Scientist: Which surface of the target does this nanobody cover? The target is a DUF2325 domain-containing protein from Blautia, possibly just one domain of it.

Target sequence: MSIVIIIGGNERMVTRYENLCENYGCKAKVFVKEHGSIKKKMGCPDLLLMFTNTVSHKMVMNASQEAKRNKIPIVRIHRASTAALQSVLEDIKGGVIHA

Starting nanobody: EVQLVESGGGLVQPGGSLRLSCAASGRTVSSYTMAWFRQAPGQEREFVAGIFGNGRLTLYADSVRGRFTNSRDNSKNTLYLQMNSLRAEDTAVYYCAADDSSGFWDNMIRGEMDYWGQGTLVTVSS

Modelled complex:
Amino acid sequence: MSIVIIIGGNERMVTRYENLCENYGCKAKVFVKEHGSIKKKMGCPDLLLMFTNTVSHKMVMNASQEAKRNKIPIVRIHRASTAALQSVLEDIKGGVIHA
Amino acid sequence: EVQLVESGGGLVQPGGSLRLSCAASGRTVSSYTMAWFRQAPGQEREFVAGIFGNGRLTLYADSVRGRFTNSRDNSKNTLYLQMNSLRAEDTAVYYCAADDSSGFWDNMIRGEMDYWGQGTLVTVSS
Repeated sequence: MSIVIIIGGNERMVTRYENLCENYGCKAKVFVKEHGSIKKKMGCPDLLLMFTNTVSHKMVMNASQEAKRNKIPIVRIHRASTAALQSVLEDIKGGVIHA
Repeated sequence: EVQLVESGGGLVQPGGSLRLSCAASGRTVSSYTMAWFRQAPGQEREFVAGIFGNGRLTLYADSVRGRFTNSRDNSKNTLYLQMNSLRAEDTAVYYCAADDSSGFWDNMIRGEMDYWGQGTLVTVSS
């Protein structure tokens, strides 16, 4: 089972993000707002996903720095939508990038 | 500091197969993000396949999915590209690239990589 860290998004949508990831065999850990302990709680995920339109520049920098340290792939998605999340999950499942 | 040398290119008929190698020297690249790109005459360089530093995720361009397999042998410090069911449009110079910085998906696809090889020519012709 792949572990996906999600940074940002809508707080009311957390359960939906989690359920969508579960349908693709992934476990989501969602951090909508800045947490002082993201570094401690991030663990070793397979992917870090950021909804960049919903997060501060500092959140992006902090999460990115931690992911870089652990060589974790980072996906940046402009809009916080379940459709965009689903597209990334399809790419992971199929191992294909839409270029 | 890192040098990448591609090999394995050549002339092959449509439907044939080739295996490209990218030997890294100077440093161990086992935790690097590594990728293959290609450039046909008169065209822009395009992403073909990549593997991230954690080794858990390998991504392919739509045009090669199901036909190409990207793999890494850390004991030989080498990246491979197995190319099957080759087509005329696969004709290009193939480049290996490596990056020890972040694993940003978009940076890799755009070819924002620290180290590049000299390339190996693949020609698919009947």

Colleague: It covers a strand at Ile74 to Arg76, the preceding loop with Lys71 and Pro73, helical Lys68, and nearby Asp46, Leu47 and Ile92. Numbering is sequential along each chain, without an antibody scheme. All structures and binding outcomes here come from computation, not measurement.

Scientist: What does D106W do, in the binder's CDR3?

Colleague: Asp106 forms a salt bridge with the target's Arg76. The variant is predicted to bind far more weakly than the starting design, our template, and has no reliable pose. Tryptophan probably costs the charge pairing while adding awkward bulk.

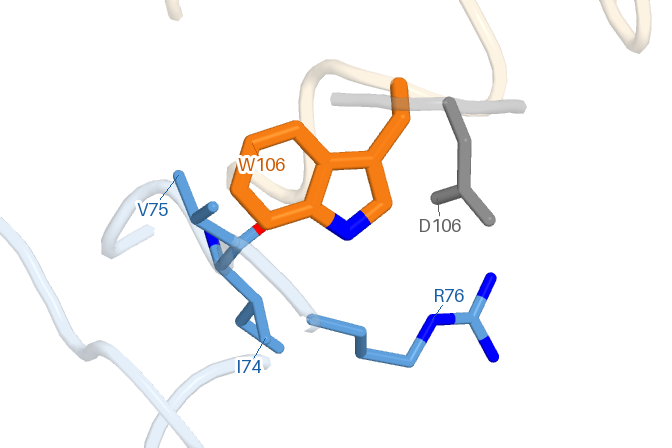
D106W laid onto the earlier design's pose near Ile74, Val75 and Arg76, with the old side chain gray, the new one orange and target residues blue. These views use one predicted model apiece and draw its polar contacts as dashes; some don't hold up in repeat predictions, and the text doesn't count them.

Scientist: And S102D, in the same loop?

Colleague: Ser102 rests against the target's Lys68. Predicted binding is about the same, so the template stays. Aspartate keeps that contact but forms no salt bridge, despite the opposite charges.

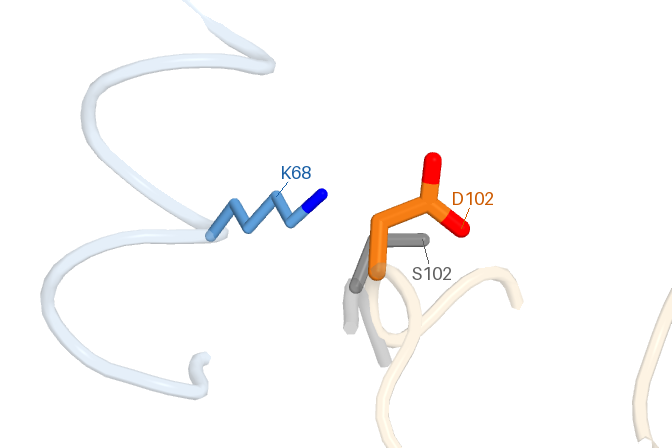
S102D beside the target's Lys68.

Scientist: What about S102I together with I109A?

Colleague: Ser102 touches the target's Lys68, while Ile109, also in CDR3, has no consistent partner. The pair is computed to be unfavorable, and its placement is uncertain. Isoleucine might crowd the lysine, or alanine might leave the loop less supported; the effects cannot be separated.

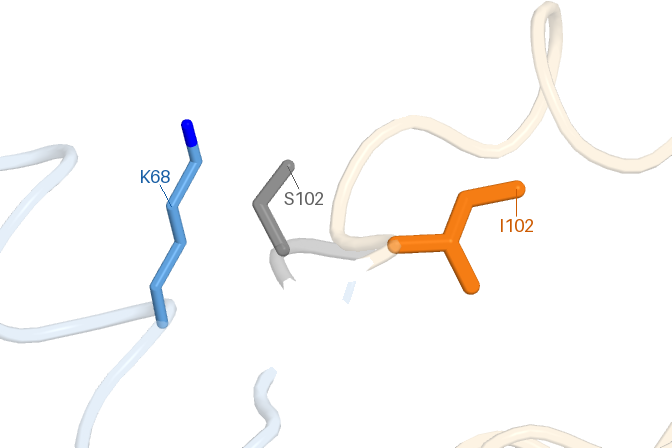
S102I near the target's Lys68.

Scientist: How does R56Y fare in CDR2?

Colleague: Arg56 lies against the target's Asp46 in a salt bridge. The edit is computed to be roughly neutral and is not kept. Tyrosine grazes the target's Val96, Ile97 and His98, and the binder's Leu57 gains contact with Ile92. The bridge seems dispensable, or these contacts compensate.

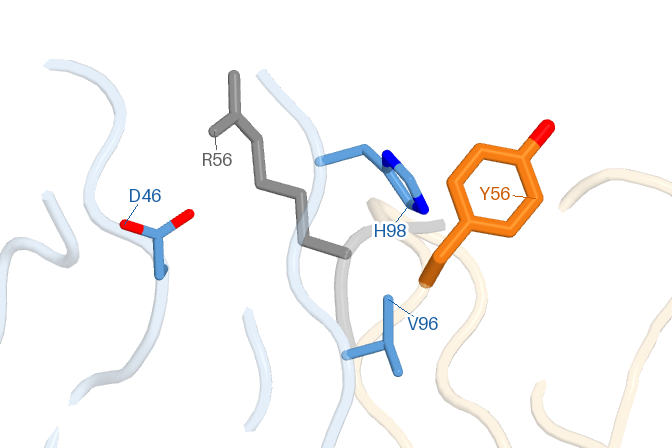
R56Y with the target's Asp46, Val96 and His98.

Scientist: Suppose CDR3 takes G103R?

Colleague: Gly103 makes a backbone hydrogen bond with the target's Ile74. This variant is predicted to bind more weakly, with no dependable pose. A long, positive side chain probably sits badly near the target's Lys68 and Lys71.

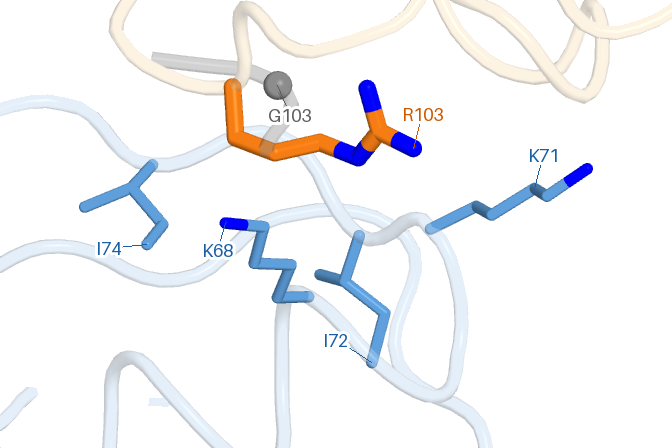
G103R among the target's Lys68, Lys71, Ile72 and Ile74.

Scientist: What happens with N54Y in CDR2?

Colleague: Asn54 bonds backbone to backbone with the target's Lys71 and touches Pro73. Predicted binding hardly moves, and the template stands. Tyrosine leans on Lys71 without that bond. The binder's Arg56 gives up its Asp46 bridge, touches Pro73 and hydrogen-bonds to the backbone of Asn70 and Lys71, apparently an even trade.

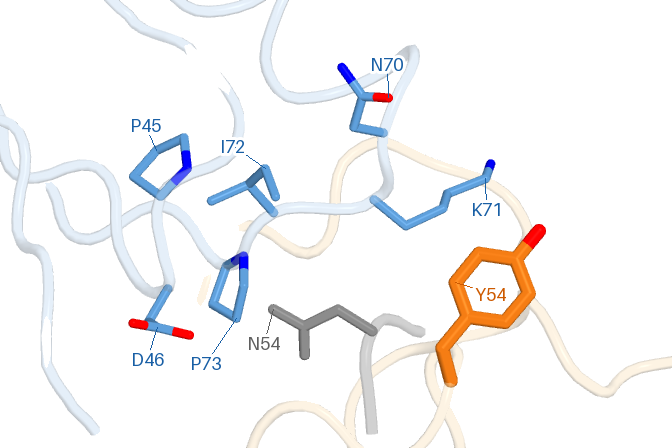
N54Y with target residues including Asp46, Asn70, Lys71 and Pro73.

Scientist: And F52N, nearby?

Colleague: Phe52 sits against the target's Pro73. The edit is computed to be unfavorable, leaving the pose unsettled. Aromatic rings pack well on proline, and a small polar amide probably cannot replace that surface.

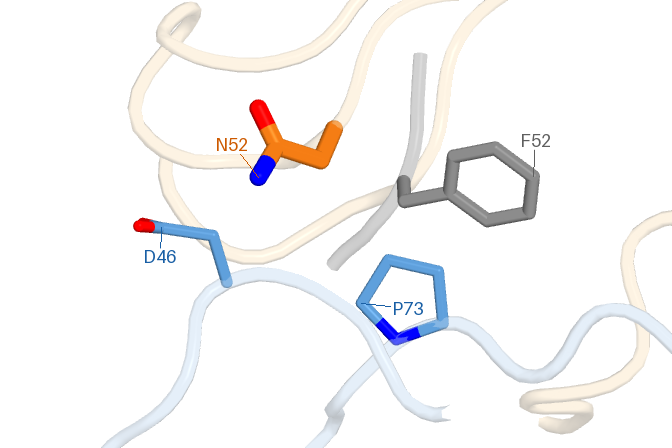
F52N near the target's Asp46 and Pro73.

Scientist: What does D106N do?

Colleague: It removes the charge from Asp106, the partner of the target's Arg76. The variant is predicted to bind more weakly and has no trustworthy pose. Since asparagine is nearly the same shape, the charge itself appears to matter.

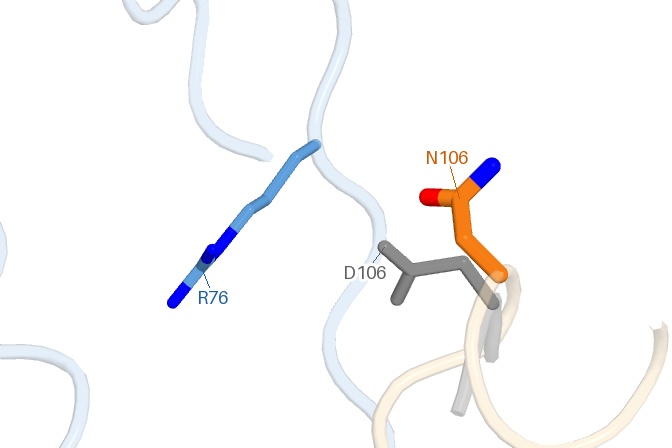
D106N beside the target's Arg76.

Scientist: How about S31E in CDR1?

Colleague: Ser31 contacts the target's Lys71. Binding is predicted to be little changed, so the edit is dropped. Glutamate touches the lysine without a salt bridge. Elsewhere, the binder's Leu57 meets Ile92, and its Arg65 pairs with the target's Asp91, though its Asp62 also nears that acid, perhaps offsetting the gain.

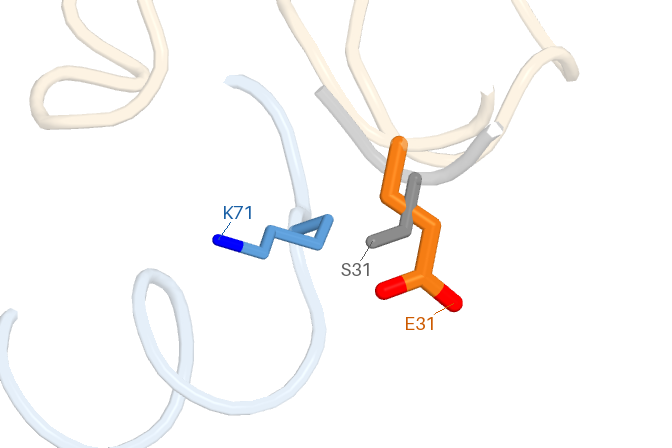
S31E beside the target's Lys71.

Scientist: And F52Y?

Colleague: This adds a hydroxyl to the ring lying on the target's Pro73. It is computed to be unfavorable, and no clear pose emerges. With asparagine also disfavored, the site may need a fully nonpolar ring of this size.

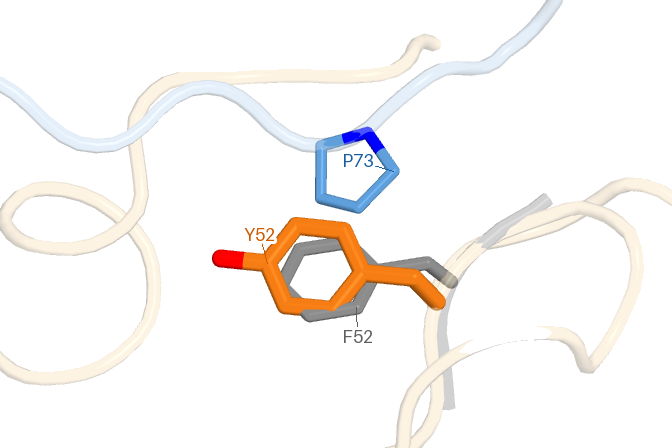
F52Y beside the target's Pro73.

Scientist: What comes of M113F in CDR3?

Colleague: Met113 has no lasting contact with the target. The variant is predicted to bind more tightly and becomes the template. Phenylalanine makes no steady contact either. The binder's Leu57 reaches Ile92, and its Arg65 and Asp62 approach Asp91, but S31E brought the same shifts without benefit. The contacts thus leave the gain unexplained; the ring may support the loop internally.

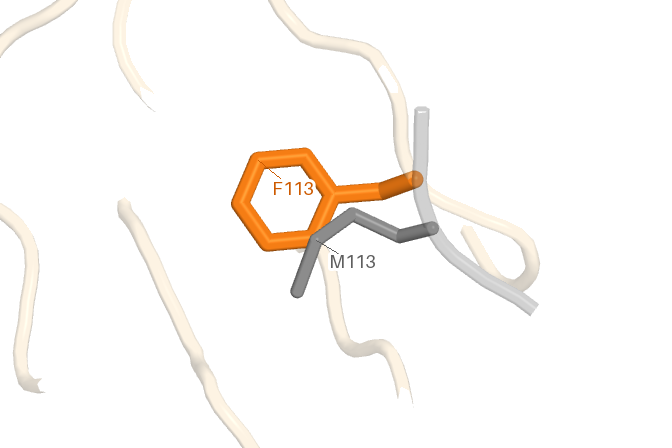
M113F, with no target residue close enough to draw.

Scientist: What if R56E and S102M go in together?

Colleague: In this template, Arg56 bridges to the target's Asp46 and lies against His98 with a backbone hydrogen bond, while Ser102 touches Lys68. The combination is predicted to bind more weakly. Neither new residue keeps a steady contact, and the target's Lys71 loses its backbone bond to Asn54 and a salt bridge to Asp100. Glutamate may repel Asp46, but methionine could also be responsible.

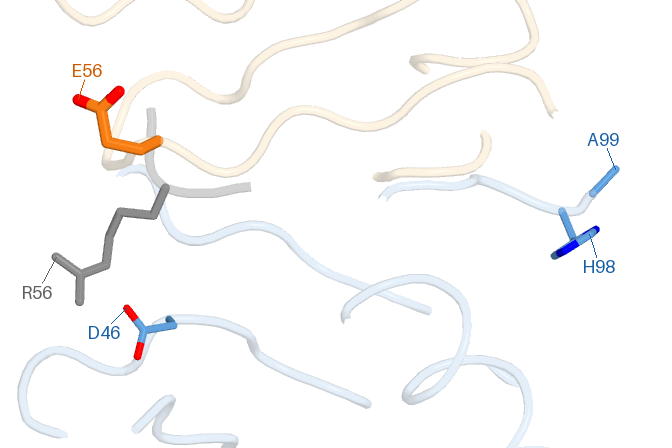
R56E near the target's Asp46, His98 and Ala99.

Scientist: And G103V with W105F, both in CDR3?

Colleague: Gly103 now only brushes the target's Pro73 and Ile74. Trp105 covers Leu47, Val75, Val88, Asp91 and Ile92, and makes a backbone bond with Ile74. The pair is computed to be favorable and is carried into the template.

Valine nestles against Lys68, Lys71, Ile72 and Ile74, bonding to the Ile74 backbone. Phenylalanine keeps its own backbone bond and covers Leu47, Ile74, Val75 and Ile92, while the binder's Asn54 loses its backbone bond to Lys71. Compact, uncharged valine may fill space that arginine could not use, and the smaller ring may fit the hydrophobic patch better, but neither edit can be credited alone.

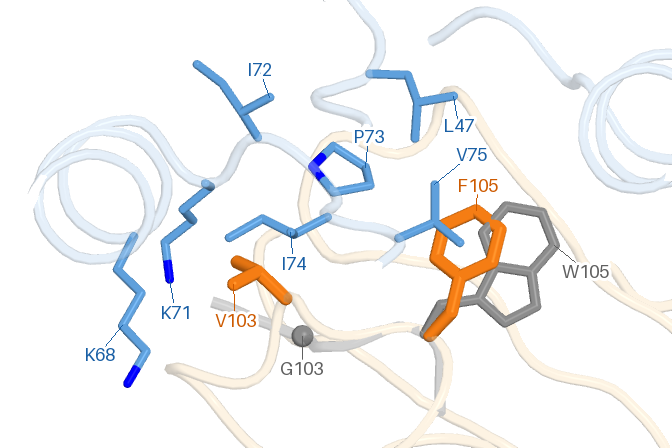
G103V and W105F with target residues including Leu47, Lys68, Lys71, Ile74 and Val75.

Scientist: How does D106H fare?

Colleague: Asp106 still pairs with the target's Arg76. Weaker binding is predicted, so aspartate stays. Histidine only skims the arginine. Like tryptophan and asparagine, it lacks the negative charge this position seems to need.

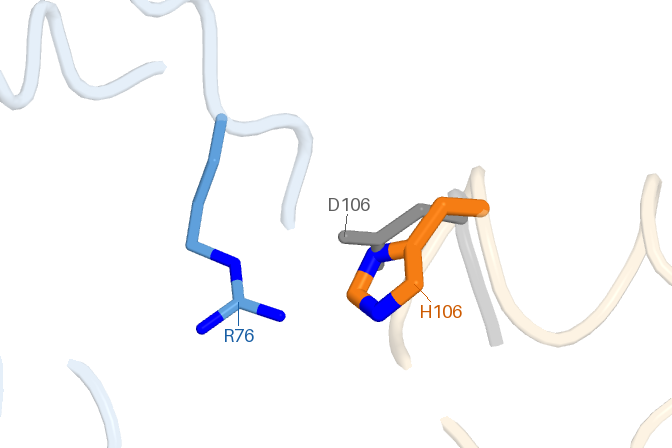
D106H beside the target's Arg76.

Scientist: What about S31A?

Colleague: Ser31 is now only lightly in touch with the target's Lys71. The edit is computed to be about neutral and is left out. Alanine touches just as lightly, and the binder's Asp62 picks up Val96. The serine hydroxyl apparently contributes little.

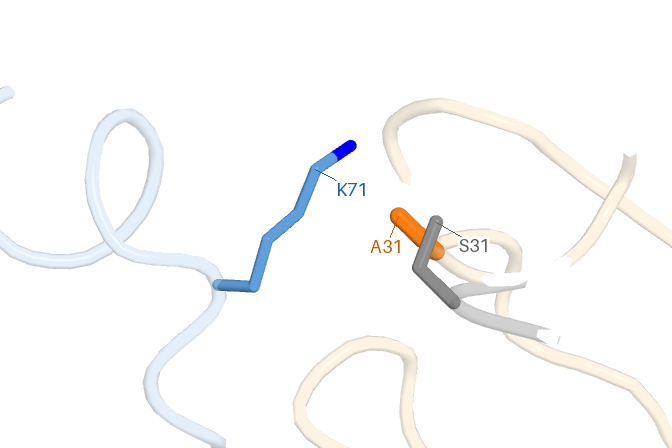
S31A near the target's Lys71.

Scientist: And L59N in CDR2?

Colleague: Leu59 has no consistent target partner in this template. The variant is predicted to bind much more weakly and is set aside. Asparagine makes glancing contact with the target's Asp91, which hardly explains so large a drop. Leucine may provide nonpolar support for the binding surface.

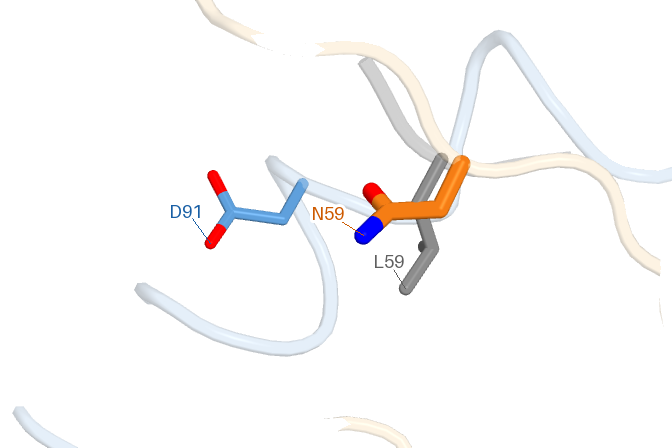
L59N near the target's Asp91.

Scientist: What does G55W do in that loop?

Colleague: Gly55 makes no regular contact with the target. Predicted binding stays about level, and the template is unchanged. Tryptophan just reaches the target's Ile97, and the binder's Arg65 hydrogen-bonds to the Asp91 backbone. The ring probably remains too exposed to add much.

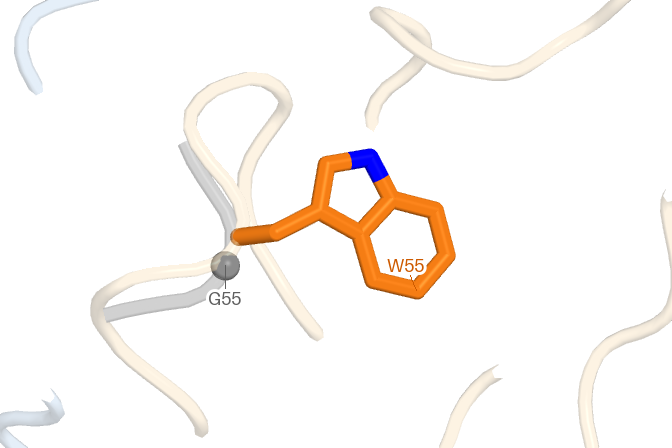
G55W, with no target residue close enough to draw.

Scientist: And T58Y, also in CDR2?

Colleague: Thr58 grazes the target's Gly95. The computed effect is negligible, so threonine remains. Tyrosine brushes Gly95 and Val96, presumably burying too little surface to matter.

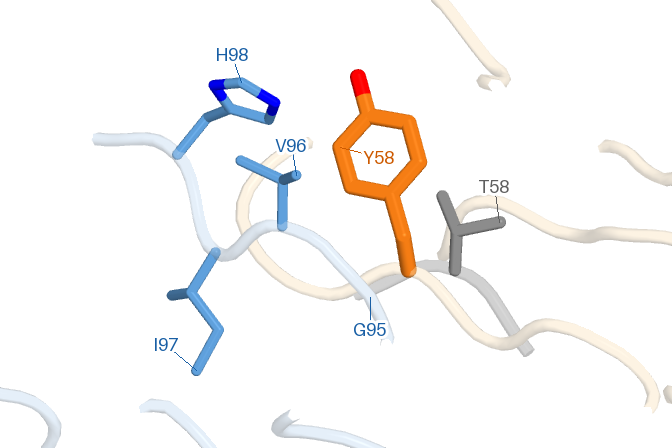
T58Y near the target's Gly95, Val96, Ile97 and His98.

Scientist: What about T28S in CDR1?

Colleague: Thr28 has no stable contact with the target. This variant is predicted to bind more tightly and becomes the template. Serine has no steady partner either, but the binder's Asn54 gains a hydrogen bond to the Lys71 backbone. The effect is probably indirect, and the contacts do not show how it arises.

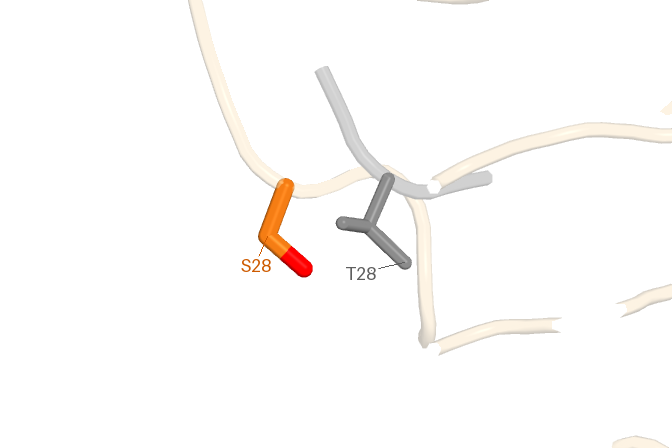
T28S, with no target residue close enough to draw.

Scientist: Which design comes out best overall?

Colleague: The one carrying T28S, G103V, W105F and M113F. It is predicted to bind far more tightly than the start, with moderate confidence in the modelled interface.

Its sequence: EVQLVESGGGLVQPGGSLRLSCAASGRSVSSYTMAWFRQAPGQEREFVAGIFGNGRLTLYADSVRGRFTNSRDNSKNTLYLQMNSLRAEDTAVYYCAADDSSVFFDNMIRGEFDYWGQGTLVTVSS

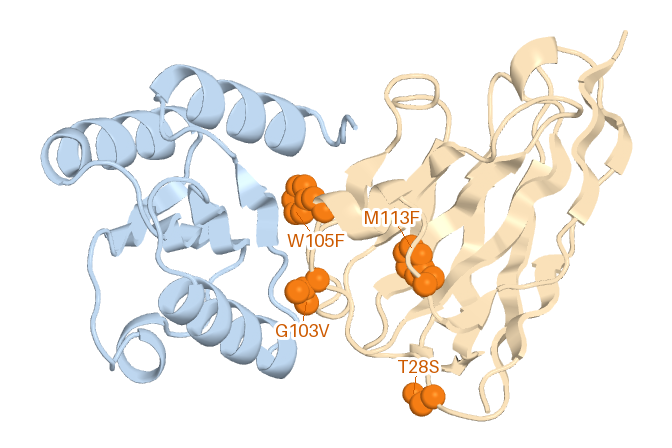
The whole final complex, with the target pale blue, the binder pale orange and side chains that differ from the start as orange spheres.

Scientist: So what does this target want from a binder?

Colleague: The predictions favor a CDR3 running along the target's strand, with binder positions 103 and 105 hydrogen-bonded to the Ile74 backbone. Compact valine at 103 and phenylalanine at 105 are favored as a pair, with Phe104 between them touching Lys68, Ile74 and Arg76. Position 106 needs a negative charge facing Arg76, and 52 prefers phenylalanine on Pro73. Leucine is favored at 59, which in the final model lies on the target's Gly95 to Ile97. Away from the contact surface, Phe113 and Ser28 appear to help indirectly.

The predictions argue against neutralizing 106, placing arginine at 103, or putting polar groups at 52 or 59. Extra acids near the target's lysines, and large rings at 54, 55, 56 or 58, bring no computed gain.